Target, a predicted nucleic acid-binding protein containing a PIN domain: MRLMIDTNIVLDVLLEREPFYTNSKAVLDLCEGRKINGFISASTATDIFYLVRKSLQSTDEAYKALGNILNIVKILTVTNDDVNSAFVQRAHDFEDCLLATCAKSNKCDGIVTRNKKDFLSFGVTLYSPEEIVGLIT

Starting minibinder, 75 residues: QPPPPSQRTSLDRLVARNAPRLAATLLADAASDDPGSSAFDTRRERRSRPRQSDAELREARRRQARIILERWANQ

Predicted structure:
Amino acid sequence: MRLMIDTNIVLDVLLEREPFYTNSKAVLDLCEGRKINGFISASTATDIFYLVRKSLQSTDEAYKALGNILNIVKILTVTNDDVNSAFVQRAHDFEDCLLATCAKSNKCDGIVTRNKKDFLSFGVTLYSPEEIVGLIT
Amino acid sequence: QPPPPSQRTSLDRLVARNAPRLAATLLADAASDDPGSSAFDTRRERRSRPRQSDAELREARRRQARIILERWANQ
């Protein structure tokens, strides 16, 4: 399975957010173990980098955190066509529209998110972390 | 000597190295003048979160940080 991983799934693990940590970590474990081919957006990668750099006051720690994330998941390719396609849809949330557009163009089977309502109108299959853990294990 | 179990995978290293340190920062953010503008909040996280007062945000962050710090206290 090829799955786009929502930013909040990565943050659940990085910040050990309860009650979500166990299932979100299990999803990322499946990505690292290659049971899932997981993808994040470039904006997720930058969010993680700058969160760690600012919070720990260390560029080196931010690169270590990002390096570990890049061993677990790949980056969605974003093309000019993806951006133009999302733009012409005039969706209220451009970022969510772009992410769903990129998930489709990268041939993802779905998006893993705790916030399915954010993606309902874009024609992409949506999974909670719990649903993915149940399907794959 | 092999690395400890908490550092064997990239994911385990990510969590073990970052979670306890970020919990300390989360406590500092809870004490700040504007906890709603924390570095921990992405635009998507802020949008997804129920509307909360500053006091509710501070208490939620203290609670989350306490859970993390207790989990790692014996590591």

The site is mostly helical. The target offers hydrophobic side chains, including Leu14, Leu15, Leu28, Leu56 and Ile72, a charged loop at Glu16, Arg17 and Glu18, and an acidic cluster at Asp93, Glu95 and Asp96. The binder meets it with three helices and adjoining loops. All structures and effects on binding are computed, not measured. Each candidate is compared with the baseline, the best design up to that point.

## Candidate 1: Thr9→Ser

Binder Thr9, in the loop before helix 1, grazes target Glu32. In the serine variant, the predicted interaction is weaker. Serine keeps the hydroxyl and drops a methyl group, perhaps loosening the loop, but the complex cannot be modelled reliably.

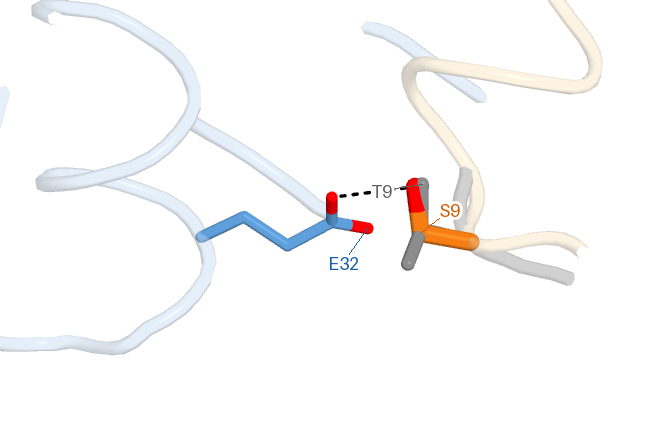
Thr9→Ser beside target Glu32, with the old side chain gray, the new one orange and the target blue. Dashes in these pictures mark polar contacts in a single prediction; the text counts only contacts that most of the models share.

## Candidate 2: Arg21→Lys

Binder Arg21, on helix 1, rests against target Leu56 and forms a salt bridge with Glu61. Lysine is predicted to weaken binding. Its placement is uncertain, although the result suggests that equal charge does not guarantee an equivalent fit.

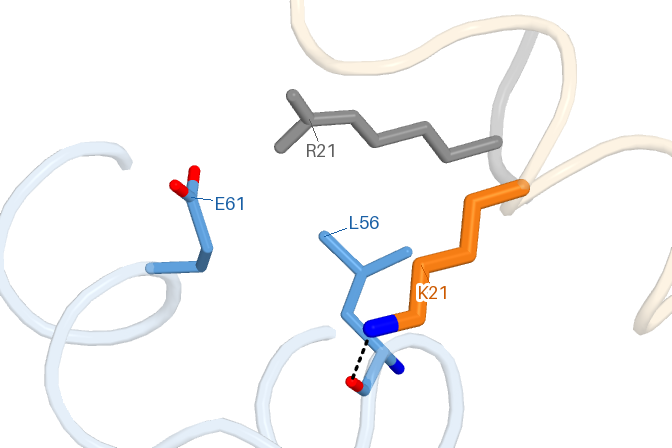
Arg21→Lys with target Leu56 and Glu61.

## Candidate 3: Glu45→Trp

Binder Glu45, on helix 2, pairs with target Arg17. In the computational screen, tryptophan is predicted to bind less well. No dependable structure emerges, but a neutral indole cannot keep the salt bridge, a plausible cost.

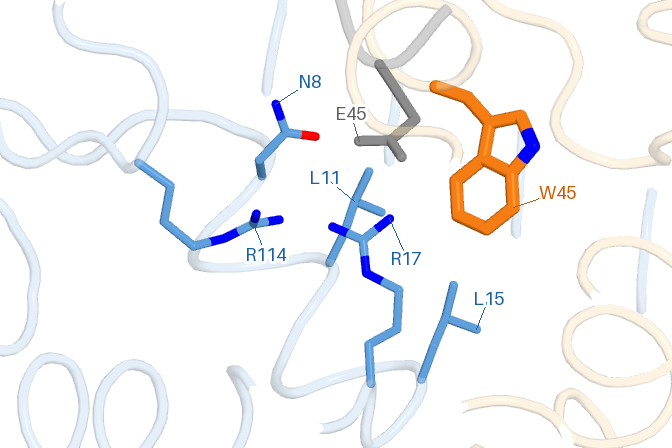
Glu45→Trp near target Asn8, Arg17 and Arg114.

## Candidate 4: Leu11→Trp

Binder Leu11, on helix 1, nestles among target Lys25, Leu28, Asp29 and Ile72, while its backbone hydrogen-bonds to Glu32. As a result of the substitution, predicted affinity decreases. The new contacts are unresolved; tryptophan may be too bulky for leucine's place.

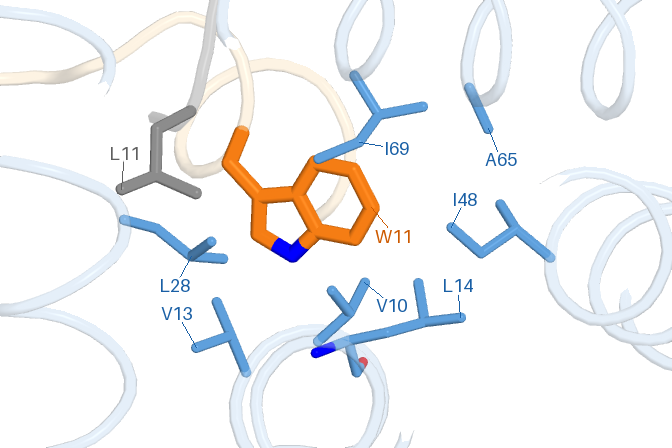
Leu11→Trp among target Val13, Leu14, Leu28 and Ile69.

## Candidate 5: Thr9→Tyr, Asn18→Gly, Phe40→Met

Binder Thr9 brushes target Glu32, helix 1 residue Asn18 touches target Leu14, and loop residue Phe40 lies against target Leu15 and Leu51. In this variant, the modelled interaction weakens. Glycine may destabilize the helix and methionine may pack less well, but the geometry is uncertain and the effects are inseparable.

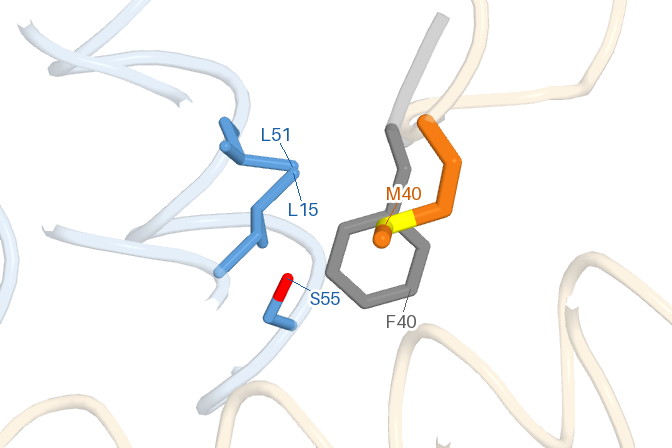
Phe40→Met with target Leu15, Leu51 and Ser55.

## Candidate 6: Trp72→Asn

Binder Trp72, on helix 3, hydrogen-bonds to target Glu16. The substitution weakens computed binding. Asparagine can also donate a hydrogen bond but may be too short, an inference with no trustworthy structure behind it.

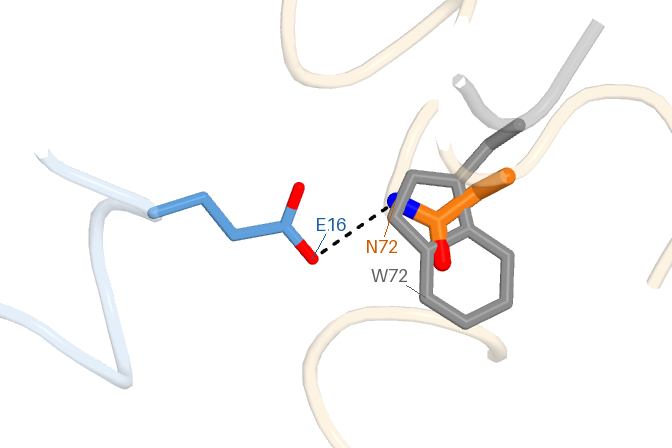
Trp72→Asn beside target Glu16.

## Candidate 7: Ser48→Arg

Binder Ser48, on helix 2, only skims target Asn8 and Asn115. The screen predicts weaker binding with arginine. The variant's arrangement is unclear, and serine's scant contacts do not explain the result.

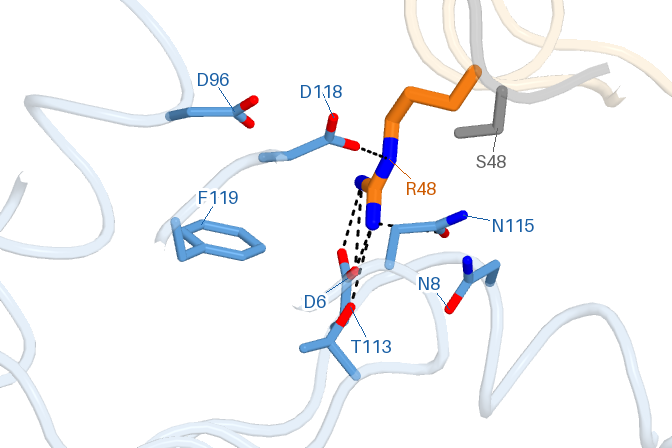
Ser48→Arg near target Asn8, Asp96, Asn115 and Asp118.

## Candidate 8: Ala39→Ser

Binder Ala39, in a loop, sits against target Lys54. With serine, expected affinity falls. A hydroxyl might suit lysine's hydrocarbon stem poorly, though the model is too uncertain to show this.

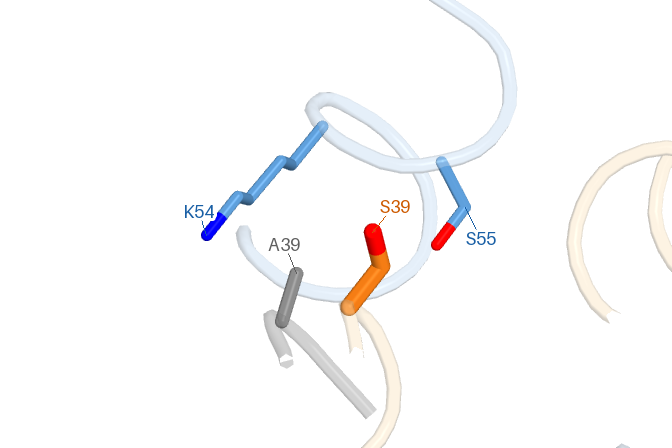
Ala39→Ser with target Lys54 and Ser55.

## Candidate 9: Arg43→Met

Binder Arg43, on helix 2, forms salt bridges with target Asp93 and Glu95. In the methionine variant, the predicted interaction is weakened. Its contacts cannot be assigned, but losing positive charge beside the acidic cluster is a likely cause.

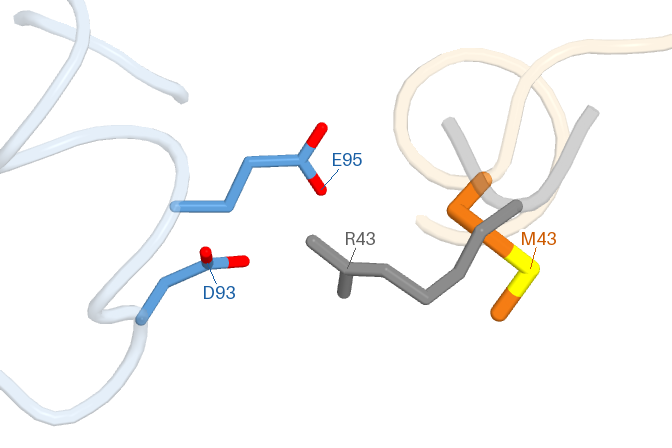
Arg43→Met beside target Asp93 and Glu95.

## Candidate 10: Glu45→Met

Methionine replaces binder Glu45, the partner of target Arg17. This weakens predicted binding, and the complex is poorly defined. Since a flexible chain and a bulky ring both fall short here, the missing negative charge is the simplest shared explanation.

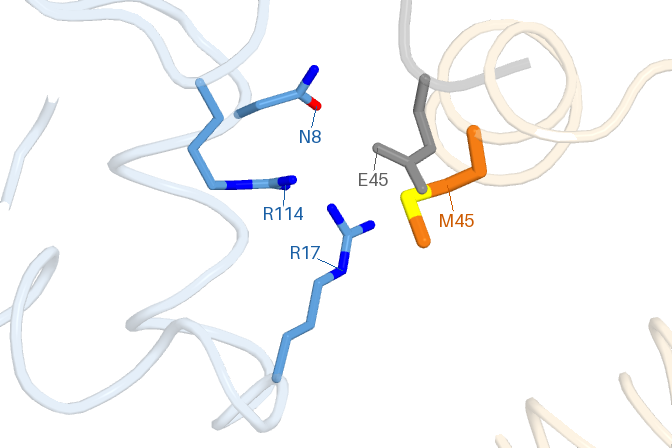
Glu45→Met, laid onto the baseline's pose, near target Asn8, Arg17 and Arg114.

## Candidate 11: Ala19→Arg

Binder Ala19, on helix 1, lies against target Glu16. The screen predicts that arginine weakens binding. No reliable geometry results; crowding may outweigh any attraction between the opposite charges.

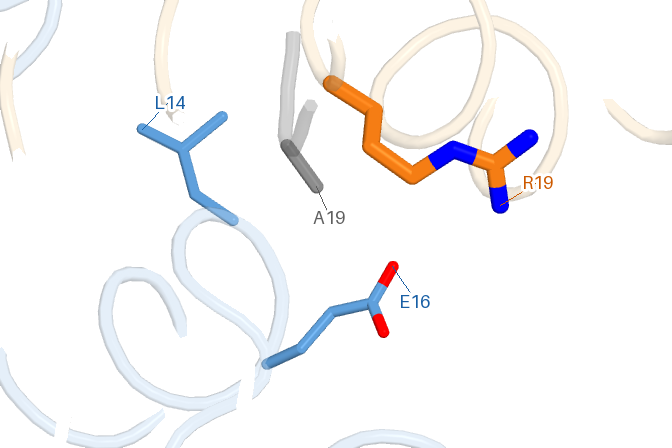
Ala19→Arg with target Leu14 and Glu16.

## Candidate 12: Arg17→Lys, Leu22→Lys, Arg44→Ser

On binder helix 1, Arg17 pairs with target Glu61, and Leu22 contacts target Leu14, Leu15 and Leu56. On helix 2, Arg44 forms salt bridges with target Asp6, Asp96 and Asp118. With these substitutions, computed affinity decreases. Placing a charge among leucines and removing one from among aspartates could both hurt, but neither change is isolated and the structure is doubtful.

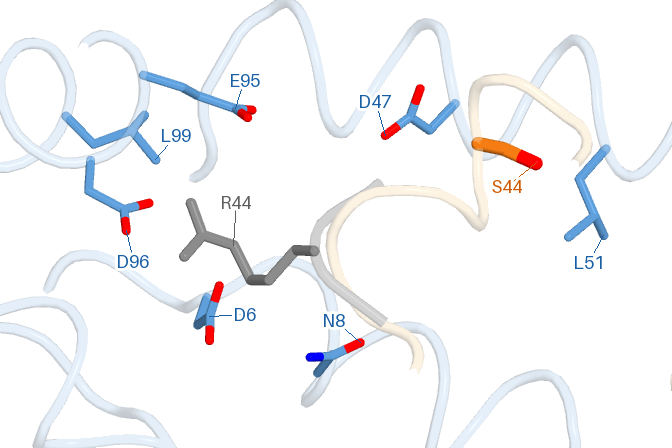
Arg44→Ser, laid onto the baseline's pose, near target Asp6, Glu95 and Asp96.

## Candidate 13: Arg17→Ala

Binder Arg17 pairs with target Glu61 but also lies near the like charge of target Lys64. In the alanine variant, the modelled interaction is weaker. The salt bridge may be worth more than relief from repulsion, though no credible structure confirms it. The starting design remains the baseline.

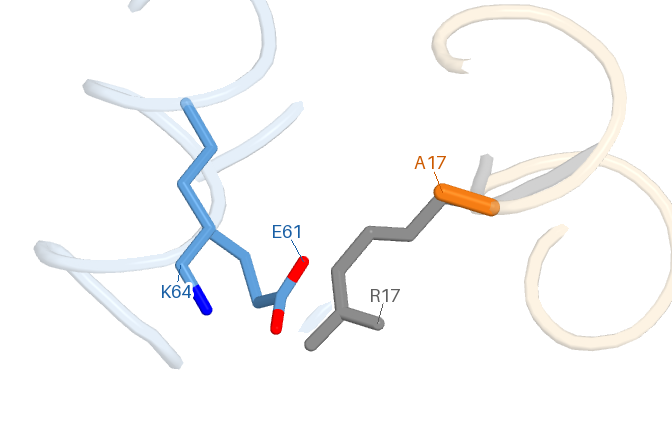
Arg17→Ala with target Glu61 and Lys64.

## Candidate 14: Ser10→Pro

Binder Ser10, at the start of helix 1, hydrogen-bonds to target Glu32 and Asn71 and touches Asn68 and Ile72. Proline strengthens predicted binding and enters the baseline.

Pro10 only grazes target Glu32, which gains a hydrogen bond from binder Thr9. Elsewhere, binder Leu14 and Arg71 lose packing against target Leu14 and Glu16 respectively, and binder Gln64 loses its hydrogen bond to the target's Leu15 backbone. These contacts hardly explain a gain. Proline restricts the backbone and suits a helix's first turn, so it may preorganize this segment.

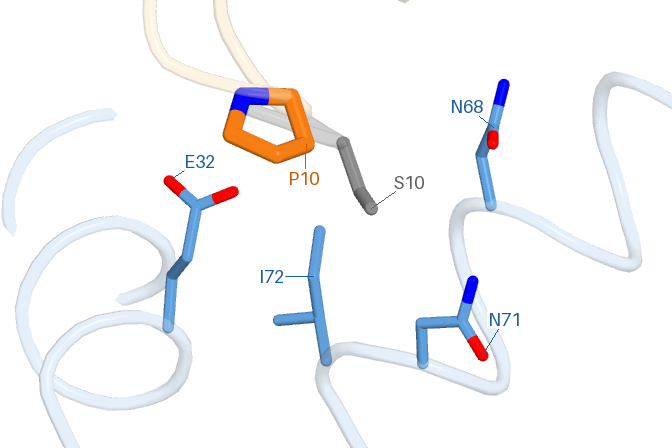
Ser10→Pro with target Glu32, Asn68, Asn71 and Ile72.

## Candidate 15: Arg21→Lys, Ser37→Glu, Arg44→Lys

Binder Arg21 contacts target Leu56 and Glu61, the backbone of loop residue Ser37 hydrogen-bonds to target Lys54, and Arg44 pairs with target Asp6, Asp96 and Asp118. The screen predicts stronger binding, and all three substitutions are carried forward.

Lys21 rests on target Leu56 and hydrogen-bonds to its backbone, giving up Glu61. Glu37 just reaches target Lys54, and Lys44 keeps target Asp96 and Asp118. Binder Arg43 loses its salt bridges, and Arg47 its bridge to target Asp93. The contacts offer no clear explanation. Since Arg21→Lys alone is unfavorable in the starting design, either its effect depends on context or its companions outweigh it.

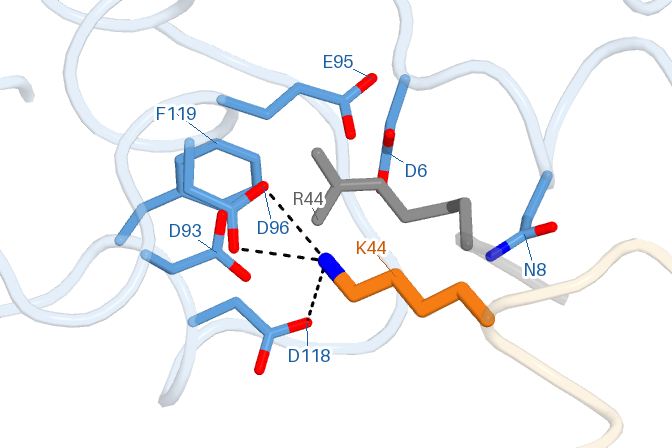
Arg44→Lys near target Asp6, Asp93, Asp96 and Asp118.

## Candidate 16: Asp41→Glu

Binder Asp41, in the loop before helix 2, makes glancing contact with target Leu51. As a result of this substitution, predicted affinity increases greatly, and the variant becomes the baseline.

Glu41 itself only brushes target Arg17 and Leu51. Nearby, the backbone of binder Glu37 gains a hydrogen bond to target Lys54, and binder Thr42 settles against target Asp47. Binder Leu22 and Phe40 lose contact with target Leu56 and Leu15 respectively. The extra methylene may reseat the loop and bring its negative charge nearer target Arg17, although the direct contacts do not explain so large a gain.

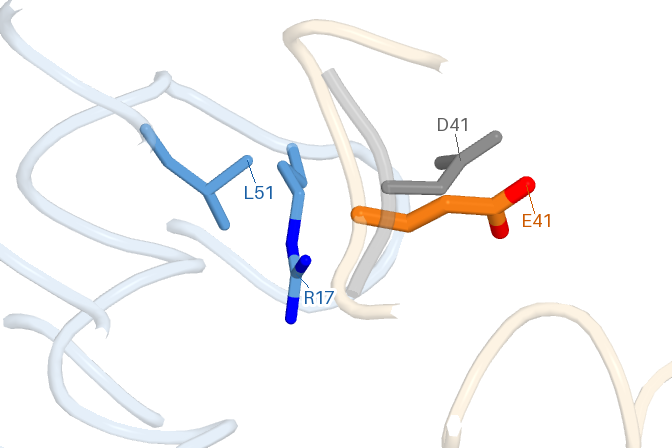
Asp41→Glu with target Arg17 and Leu51.

## Candidate 17: Leu11→Phe

Binder Leu11 now sits among target Val13, Lys25, Leu28, Asn68 and Ile72, its backbone bonded to Glu32. In the phenylalanine variant, the predicted interaction is much weaker, so leucine stays.

The ring contacts target Val13, Leu14, Asn68 and Ile69. Hydrogen bonds from binder positions 9 and 11 to target Glu32 disappear, as does that from Pro10 to target Asn68. New contacts, binder Asn18 with target Glu61 and binder Phe40 with target Leu15, apparently do not compensate. An aromatic ring probably displaces the start of helix 1, which would also fit the tryptophan result.

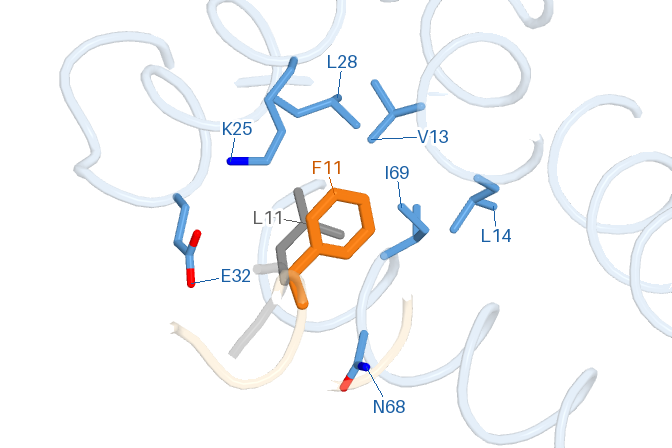
Leu11→Phe among target Val13, Leu14, Leu28, Glu32 and Ile69.

## What the target favors

Candidate 16 is the best overall, with predicted binding far better than the start's. It carries Ser10→Pro, Arg21→Lys, Ser37→Glu, Asp41→Glu and Arg44→Lys, and its interface is modelled with confidence.

Final sequence: QPPPPSQRTPLDRLVARNAPKLAATLLADAASDDPGESAFETRKERRSRPRQSDAELREARRRQARIILERWANQ

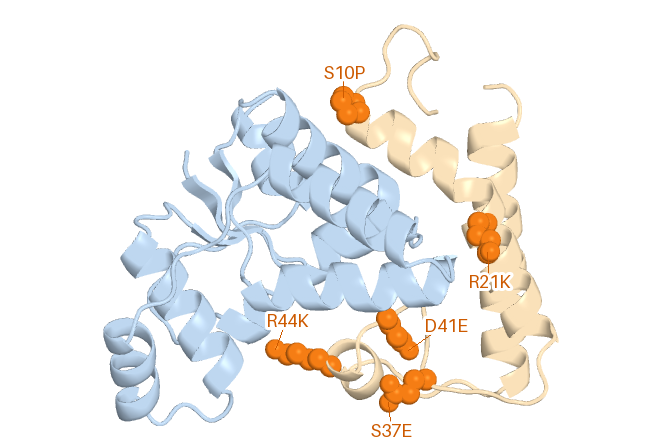
The final complex, with the target pale blue, the binder pale orange and side chains that differ from the start as orange spheres.

Around binder helix 1, the predictions favor Thr9 for hydrogen bonding to target Glu32, proline at 10, and leucine at 11 against target Val13, Leu28 and Ile72. Binder Leu14 and Leu22 extend the nonpolar contact. In the central loop, glutamate is strongly preferred to aspartate at 41.

On helix 2, they favor an acid at 45 facing target Arg17, arginine over methionine at 43, and a positive side chain at 44, which in the final model pairs with target Asp93 and Asp96. Lys21, Glu37 and Lys44 are supported only as a set. Helix 3 supplies hydrogen-bond donors and positive charge, through Gln64, Arg71 and Trp72, to the target loop bearing Glu16 and Glu18.

The predictions disfavor aromatic rings at binder position 11, neutral hydrophobic residues at 45, arginine at 19 or 48, serine at 9 or 39, alanine at 17 and asparagine at 72.